# Mutating a minibinder against a CheW-like protein from Palleronia

The target was a CheW-like domain-containing protein from Palleronia.

Target sequence: MSSFTGEYVVEVDEDGAIPLPPVWWLAAVAGDPAGDPGPNLIVVPIGPEEGEVLVTTLDRHILMVEKIRALPEGRPERAALEVFAFEKCSAVVVTPDGWLPPIPLIEEITGLRPGDLASLRGTGTGFRLRPA

Starting minibinder: MSGLELSPEERERLRRVAERELRKVEEELRERGIDDPEVRAEIEALRRAIEKIDSDDIGPVLLEVIHYLAVLRERLGGDSWESIQKFVVVFYLN

In silico complex, binder last:
Amino acid sequence: MSSFTGEYVVEVDEDGAIPLPPVWWLAAVAGDPAGDPGPNLIVVPIGPEEGEVLVTTLDRHILMVEKIRALPEGRPERAALEVFAFEKCSAVVVTPDGWLPPIPLIEEITGLRPGDLASLRGTGTGFRLRPA
Amino acid sequence: MSGLELSPEERERLRRVAERELRKVEEELRERGIDDPEVRAEIEALRRAIEKIDSDDIGPVLLEVIHYLAVLRERLGGDSWESIQKFVVVFYLN
């Protein structure tokens, strides 16, 4: 049940926030019964030339960091992966009423502005976000 | 402290990503008429690294793939690390 499935088109609100489908909102907050302060999603700039980001859970991002840290030390390629994971992704907290709040990374990559239509495409463990 | 481990499914996704990025680089080189011996050698080295994706020690292989893609992207005048996010996706889309 806690999967990001389906495809949706939603409108960016006047503050720049993006409404999540109710099922996805439940999936995003499922591991946080206290409703609390830590981030529950990570925005990953997977397709800057396509204007696309991947939004995934904190748990999945942590698994990716663990995989990077299992790579040989002292290699510039590993350092580039670390820069991407720690410096190019953004942490975000979905609001209690199911909105992805406005953050600079989303606007920078997608170009989405208040009133625009956004395409949300589920990948199972997260979703892809781009202009519709 | 064991090295990087990837499931067979993750390795297959890595292969597909690497092959797609190689095809993009080959197409751009063809469009620009670039075909010198150093570039051919780097293409061959990348192909050999991709063939090793099923090896027991995948960590060094992944870094080798990323290395040669970065080298080739730099020759094309692009951001050397432009391809790196494509490999990160392999780890997220389990």

All structures and outcomes here were predicted by computer, and no binding was measured.

## Lys86→Pro

Lys86→Pro, in the binder's fourth helix, ranked higher than the starting design. The lysine had formed a salt bridge with target Glu50, whereas proline made no lasting contact. The binder shifted: its Leu4 left target Lys67, Ala70 and Leu71, while its His67, Val88 and Val89 gained packing against target Pro76, Leu81 and Phe84, respectively. The new seating may have outweighed the lost bridge. This mutant became the current lead.

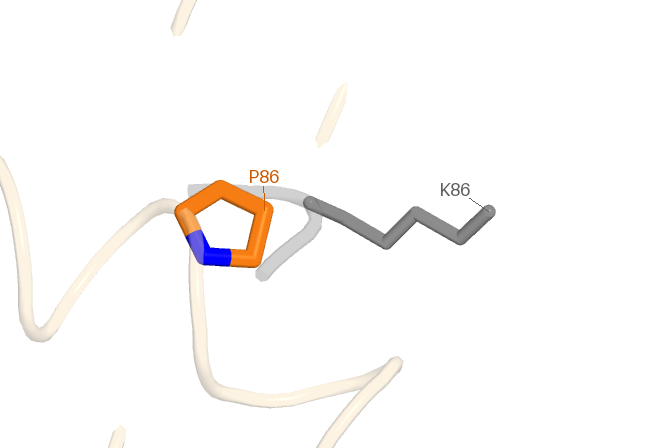
Lys86→Pro, with the old binder laid onto the new pose, the old side chain gray and the new one orange; target residues, blue in the close-ups, are too distant to appear here. In every panel, a dashed line is a polar contact in that particular model; a bond that most other predictions lack is treated as absent in the text.

## Glu82→Arg

The charge reversal Glu82→Arg left the ranking essentially unchanged. Neither side chain at this fourth-helix position held a steady contact with the target, which probably explains the indifference to charge. The current lead was retained.

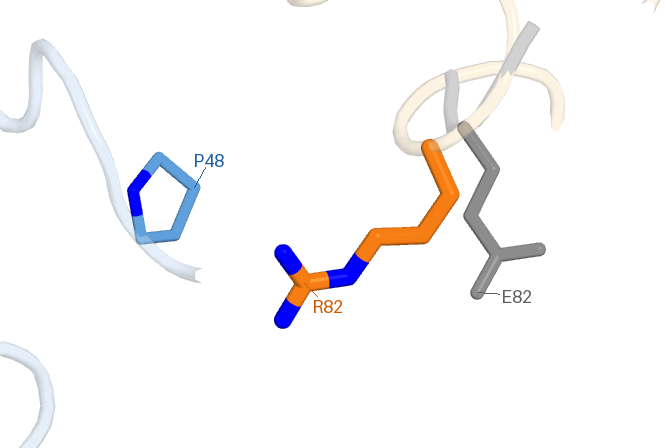
Glu82→Arg, shown with target Pro48.

## Leu63→Tyr

Leu63→Tyr, in the third helix, ranked far lower. Leucine had packed against target Leu71 and Glu77; tyrosine kept Leu71 but traded Glu77 for Leu81. Other contacts rearranged, with binder Phe91 losing target Leu81 and binder Leu93 losing target Ile46. The larger ring may have disturbed how the helices sat, and the mutant was dropped.

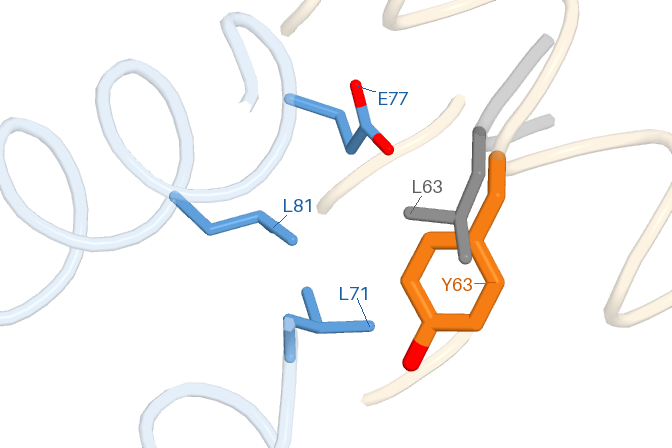
Leu63→Tyr, with target Leu71, Glu77 and Leu81.

## His67→Thr

His67→Thr brought a large predicted loss. From the third helix, histidine had rested against target Pro76 and Glu77 and hydrogen-bonded to the latter. Threonine is probably too short to do both jobs, although this mutant could not be placed reliably on the target, so its contacts were unknown. Histidine stayed.

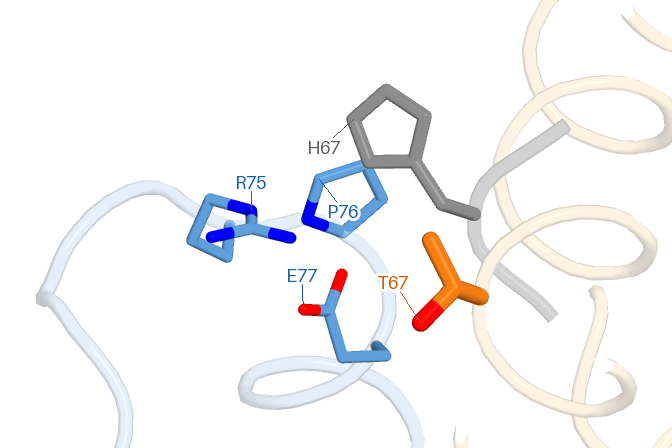
His67→Thr, with target Arg75, Pro76 and Glu77.

## Leu63→Val

Leu63→Val ranked worse than the current lead and was set aside. Valine touched target Leu71 and Glu77 just as leucine had, so the contacts did not explain the loss. With both a larger and a smaller replacement ranking lower, leucine's particular shape may have mattered.

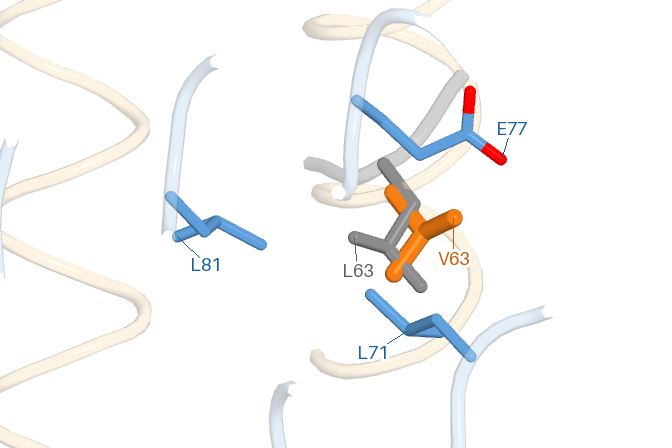
Leu63→Val, with target Leu71, Glu77 and Leu81.

## Gln85→Ala

Gln85→Ala, in the fourth helix, was predicted to strengthen binding. Glutamine had only grazed target Pro45 and Pro48, while alanine nestled against target Ile46, Pro48 and Phe84. A methyl group plausibly let the helix settle closer to this nonpolar patch than a long, polar side chain could.

The pose moved again. Binder Arg20 gained a salt bridge with target Glu49, although binder Arg13 came near the like-charged target Arg128. Binder Leu63 lost its packing, and binder Val88 left target Leu81. The mutant, carrying Ala85 and Pro86, became the current lead.

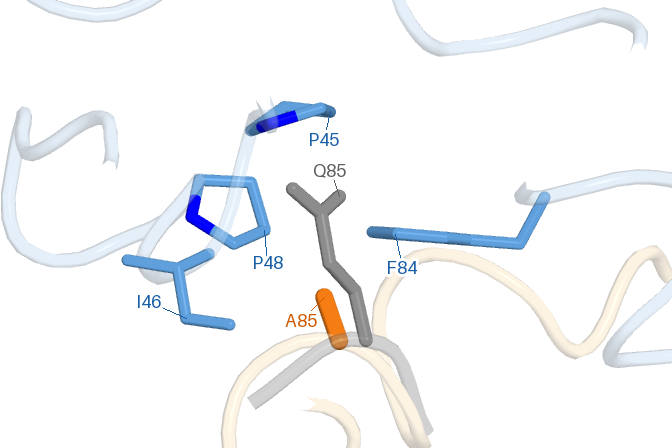
Gln85→Ala, with the old binder laid onto the new pose and target Pro45, Ile46, Pro48 and Phe84 drawn.

## Trp81→Met

With Trp81→Met, the design was expected to be a weaker binder. This fourth-helix tryptophan had covered target Pro45, Pro48, Phe84 and Lys88. Methionine kept the last two but exchanged the prolines for target Ala80 and Val83, and binder Arg20 and Ile66 also lost some packing. A broad aromatic ring likely suited the proline surfaces better than a thin, flexible chain. Tryptophan was kept.

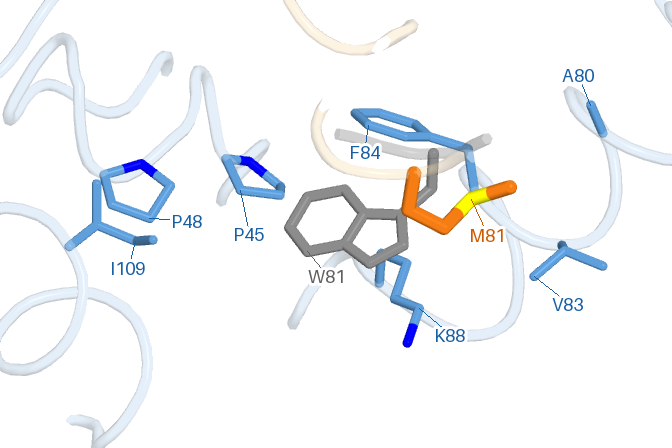
Trp81→Met, with target residues including Pro45, Pro48, Ala80, Val83, Phe84 and Lys88.

## Arg13→Glu, Ile84→Met and Val88→Ile

The mutant combining Arg13→Glu, Ile84→Met and Val88→Ile ranked lower. In the first helix, Glu13 removed the like-charge pairing with target Arg128 but formed no stable contact of its own. In the fourth, Met84 kept target Ala80 and lost target Leu81, while Ile88 added Leu81 to valine's partners, target Met64 and Phe84. No single mutation could be blamed, and none was carried forward.

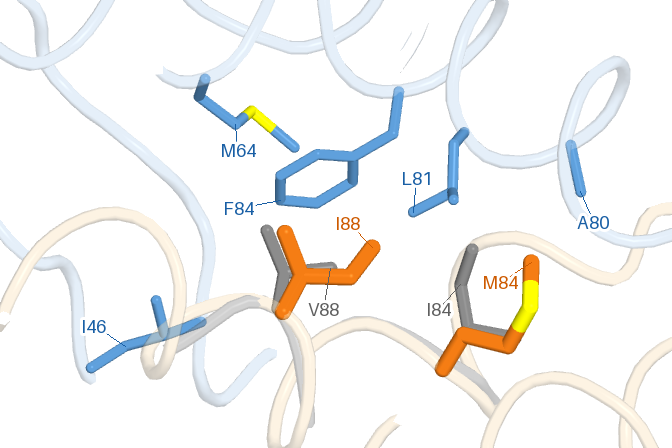
Val88→Ile and Ile84→Met, with target Ile46, Met64, Ala80, Leu81 and Phe84.

## Glu10→Tyr

Glu10→Tyr, in the first helix, ranked much worse. Glutamate had formed a salt bridge with target Arg128, and the uncharged tyrosine found no steady partner. Binder Glu82 and Ala85 also lost packing, and binder Tyr92 lost a backbone hydrogen bond with target Thr125. The bridge may therefore have helped hold the wider interface in place. The current lead stood.

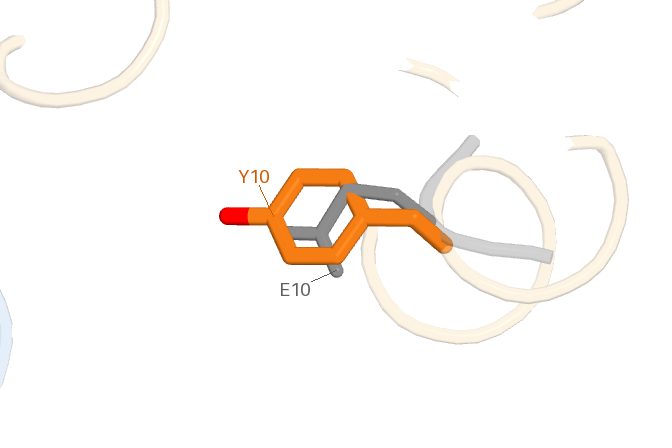
Glu10→Tyr, with the old binder laid onto the new pose and no target residue near enough to draw.

## Pro86→Asn

Pro86→Asn ranked about level with the current lead and was not adopted. Proline now brushed target Ile46. Asparagine made a backbone-to-backbone hydrogen bond with that residue and another hydrogen bond to target Glu50, perhaps only repaying the cost of taking polar groups out of water. The tie suggested that the earlier gain at this position owed more to removing lysine than to anything unique to proline.

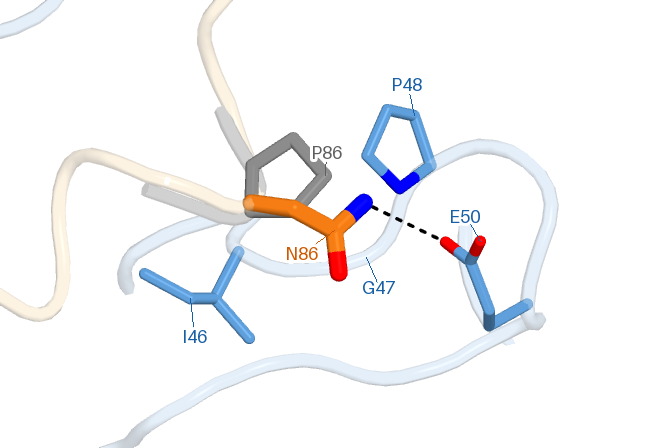
Pro86→Asn, with target Ile46, Gly47, Pro48 and Glu50.

## Arg20→Ala

Arg20→Ala was predicted to weaken binding. Reaching from the first helix, arginine had lain against target Glu49 and formed salt bridges with it and Glu50; alanine reached neither. Hydrophobic contacts were both gained and lost elsewhere. A long, positive side chain appeared to suit this acidic loop, and arginine stayed.

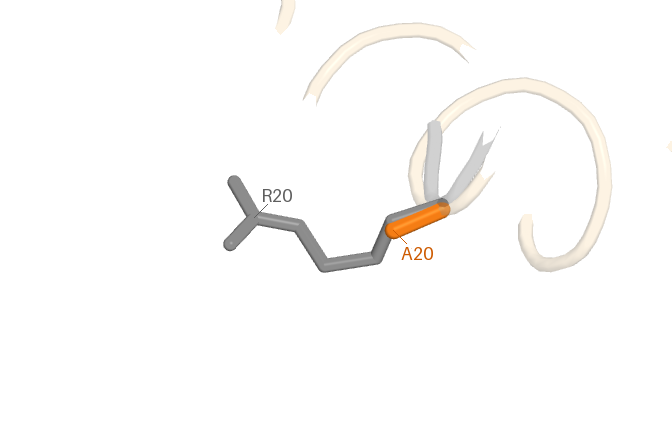
Arg20→Ala, with the old binder laid onto the new pose and no target residue within drawing range.

## Val17→Ala, Ala85→Arg and Val89→Ala

Together, Val17→Ala, Ala85→Arg and Val89→Ala produced a large predicted loss. Ala17, in the first helix, gave up a faint contact with target Glu50. In the fourth helix, Ala89 packed against target Ile46, which valine had only skimmed. Arg85 kept target Pro48 and Phe84, lost Ile46, and reached Gly47 and Pro45, hydrogen-bonding to the latter's backbone. Binder Arg20 lost its bridge to target Glu50.

A long, charged residue on the patch that had favored alanine was a plausible cause, but it was not tested alone. The mutant was discarded.

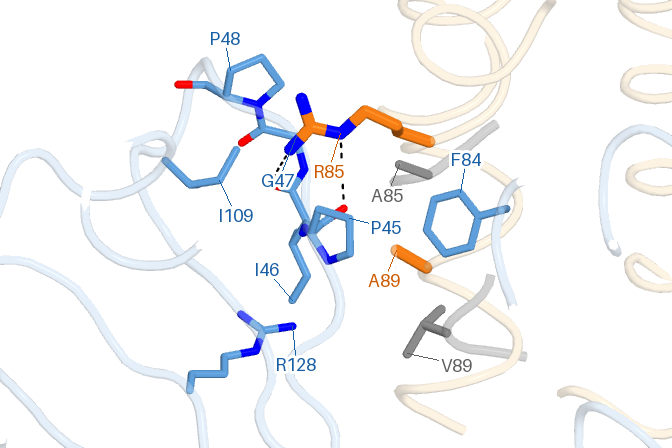
Ala85→Arg and Val89→Ala, with target residues including Pro45, Ile46, Gly47, Pro48 and Phe84.

## Glu82→Gln

Glu82→Gln made no appreciable predicted difference. In the current lead, glutamate lay against target Pro48, and glutamine did the same. The contact apparently needed no charge, and the mutation was not kept.

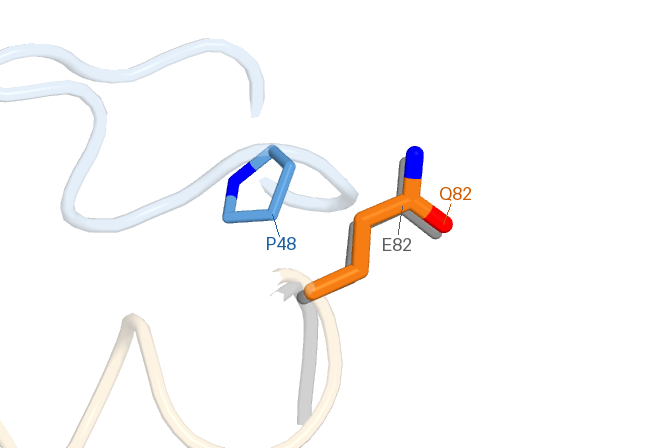
Glu82→Gln, beside target Pro48.

## Met1→Phe, Glu82→Arg and Val89→Ala

Met1→Phe, Glu82→Arg and Val89→Ala together ranked higher. At the binder's N-terminus, methionine had packed only against target Lys67, whereas phenylalanine also covered target Met64, Ile68 and Leu71. Arg82 kept the contact with target Pro48, and Ala89 settled against target Ile46. Binder Leu63 and Val88 regained target Leu71 and Leu81, respectively, and binder Tyr92 added a backbone hydrogen bond with target Arg60. Binder Arg13 moved away from target Arg128, and binder Arg20 lost target Glu49.

An aromatic ring on a largely hydrophobic patch was an attractive explanation, especially as Arg82 alone had been neutral in an earlier lead. Phe1 was never isolated, however, so the credit belonged to the combination. All three mutations entered the current lead.

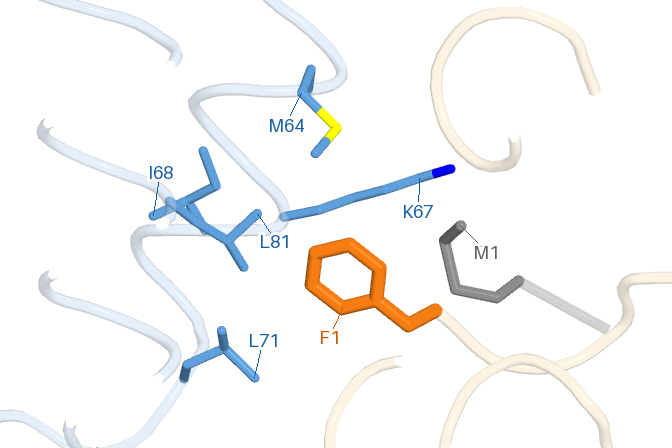
Met1→Phe, with target Met64, Lys67, Ile68, Leu71 and Leu81.

## Ser80→Glu

Ser80→Glu, in the fourth helix, ranked neither better nor worse. Both side chains made only glancing contact with target Ala80, so the added charge probably stayed in solvent. Binder Ala70 gained packing against target Pro76 without evident benefit, and serine was retained.

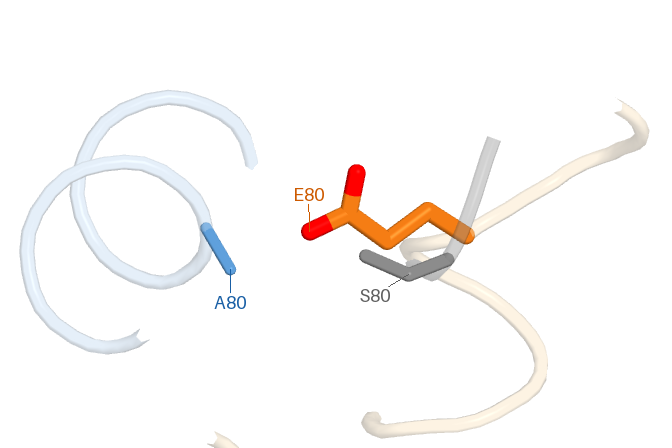
Ser80→Glu, beside target Ala80.

## Ile66→Val, Ala70→Glu and Val88→Pro

The combination of Ile66→Val, Ala70→Glu and Val88→Pro ranked far lower. In the third helix, Val66 still touched target Glu77, and Glu70 packed against target Ala80, which alanine had only brushed. Pro88 kept valine's partners, target Leu81 and Phe84. The contacts thus gave little explanation. Proline may have strained the fourth helix, or Glu70 may have been unfavorable near target Glu77, but neither was tested alone. The current lead remained.

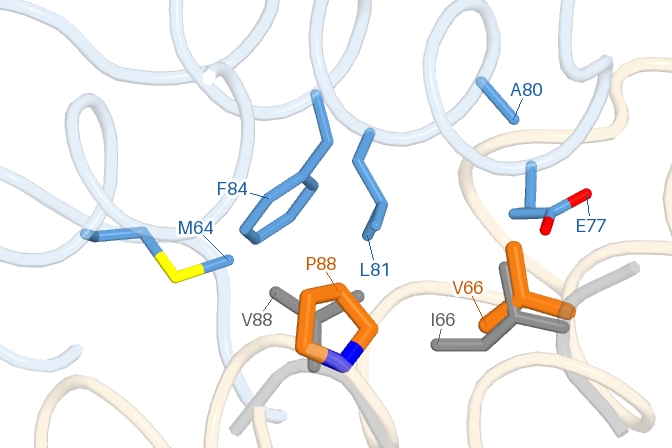
Val88→Pro and Ile66→Val, with target Met64, Glu77, Ala80, Leu81 and Phe84.

## The best design

The best design carried Met1→Phe, Glu82→Arg, Gln85→Ala, Lys86→Pro and Val89→Ala. It ranked far higher than the starting minibinder, and its interface was predicted with confidence.

Final sequence: FSGLELSPEERERLRRVAERELRKVEEELRERGIDDPEVRAEIEALRRAIEKIDSDDIGPVLLEVIHYLAVLRERLGGDSWRSIAPFVAVFYLN

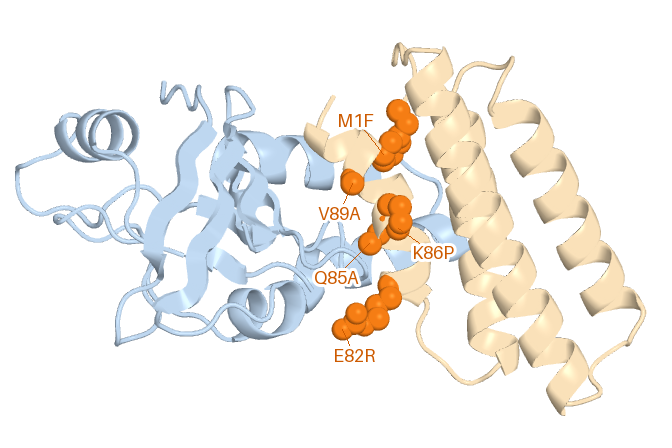
The whole final complex, with the target pale blue, the binder pale orange and the side chains that differ from the start as orange spheres.

## What this target wants from a binder

The predictions favored a mostly hydrophobic fourth helix with side chains sized to the surface. Binder position 81 preferred a broad aromatic ring over target Pro45, Pro48, Phe84 and Lys88, while position 85 preferred a small residue against Pro48 and Phe84. Binder Ile84, Val88, Ala89, Phe91 and Leu93 extended this face. Binder Tyr92 packed among target Val44, Leu54, Met64 and Phe84 and hydrogen-bonded to His61, though it was never varied.

In the third helix, the predictions favored leucine at 63, beside target Leu71, and histidine at 67, against target Pro76 and Glu77. Phenylalanine at position 1 covered the patch around target Met64 and Ile68, with support only from a combined mutant. Binder Glu10 and Arg20 were worth keeping when tested, although their salt bridges were not steady features of the final model.

Binder positions 80 and 82 tolerated changes in charge, and 86 accepted proline or asparagine. The predictions argued against shrinking Trp81 or His67, resizing Leu63, and placing long polar side chains at 85 or lysine at 86. An added hydrogen bond or salt bridge did not by itself guarantee a higher rank.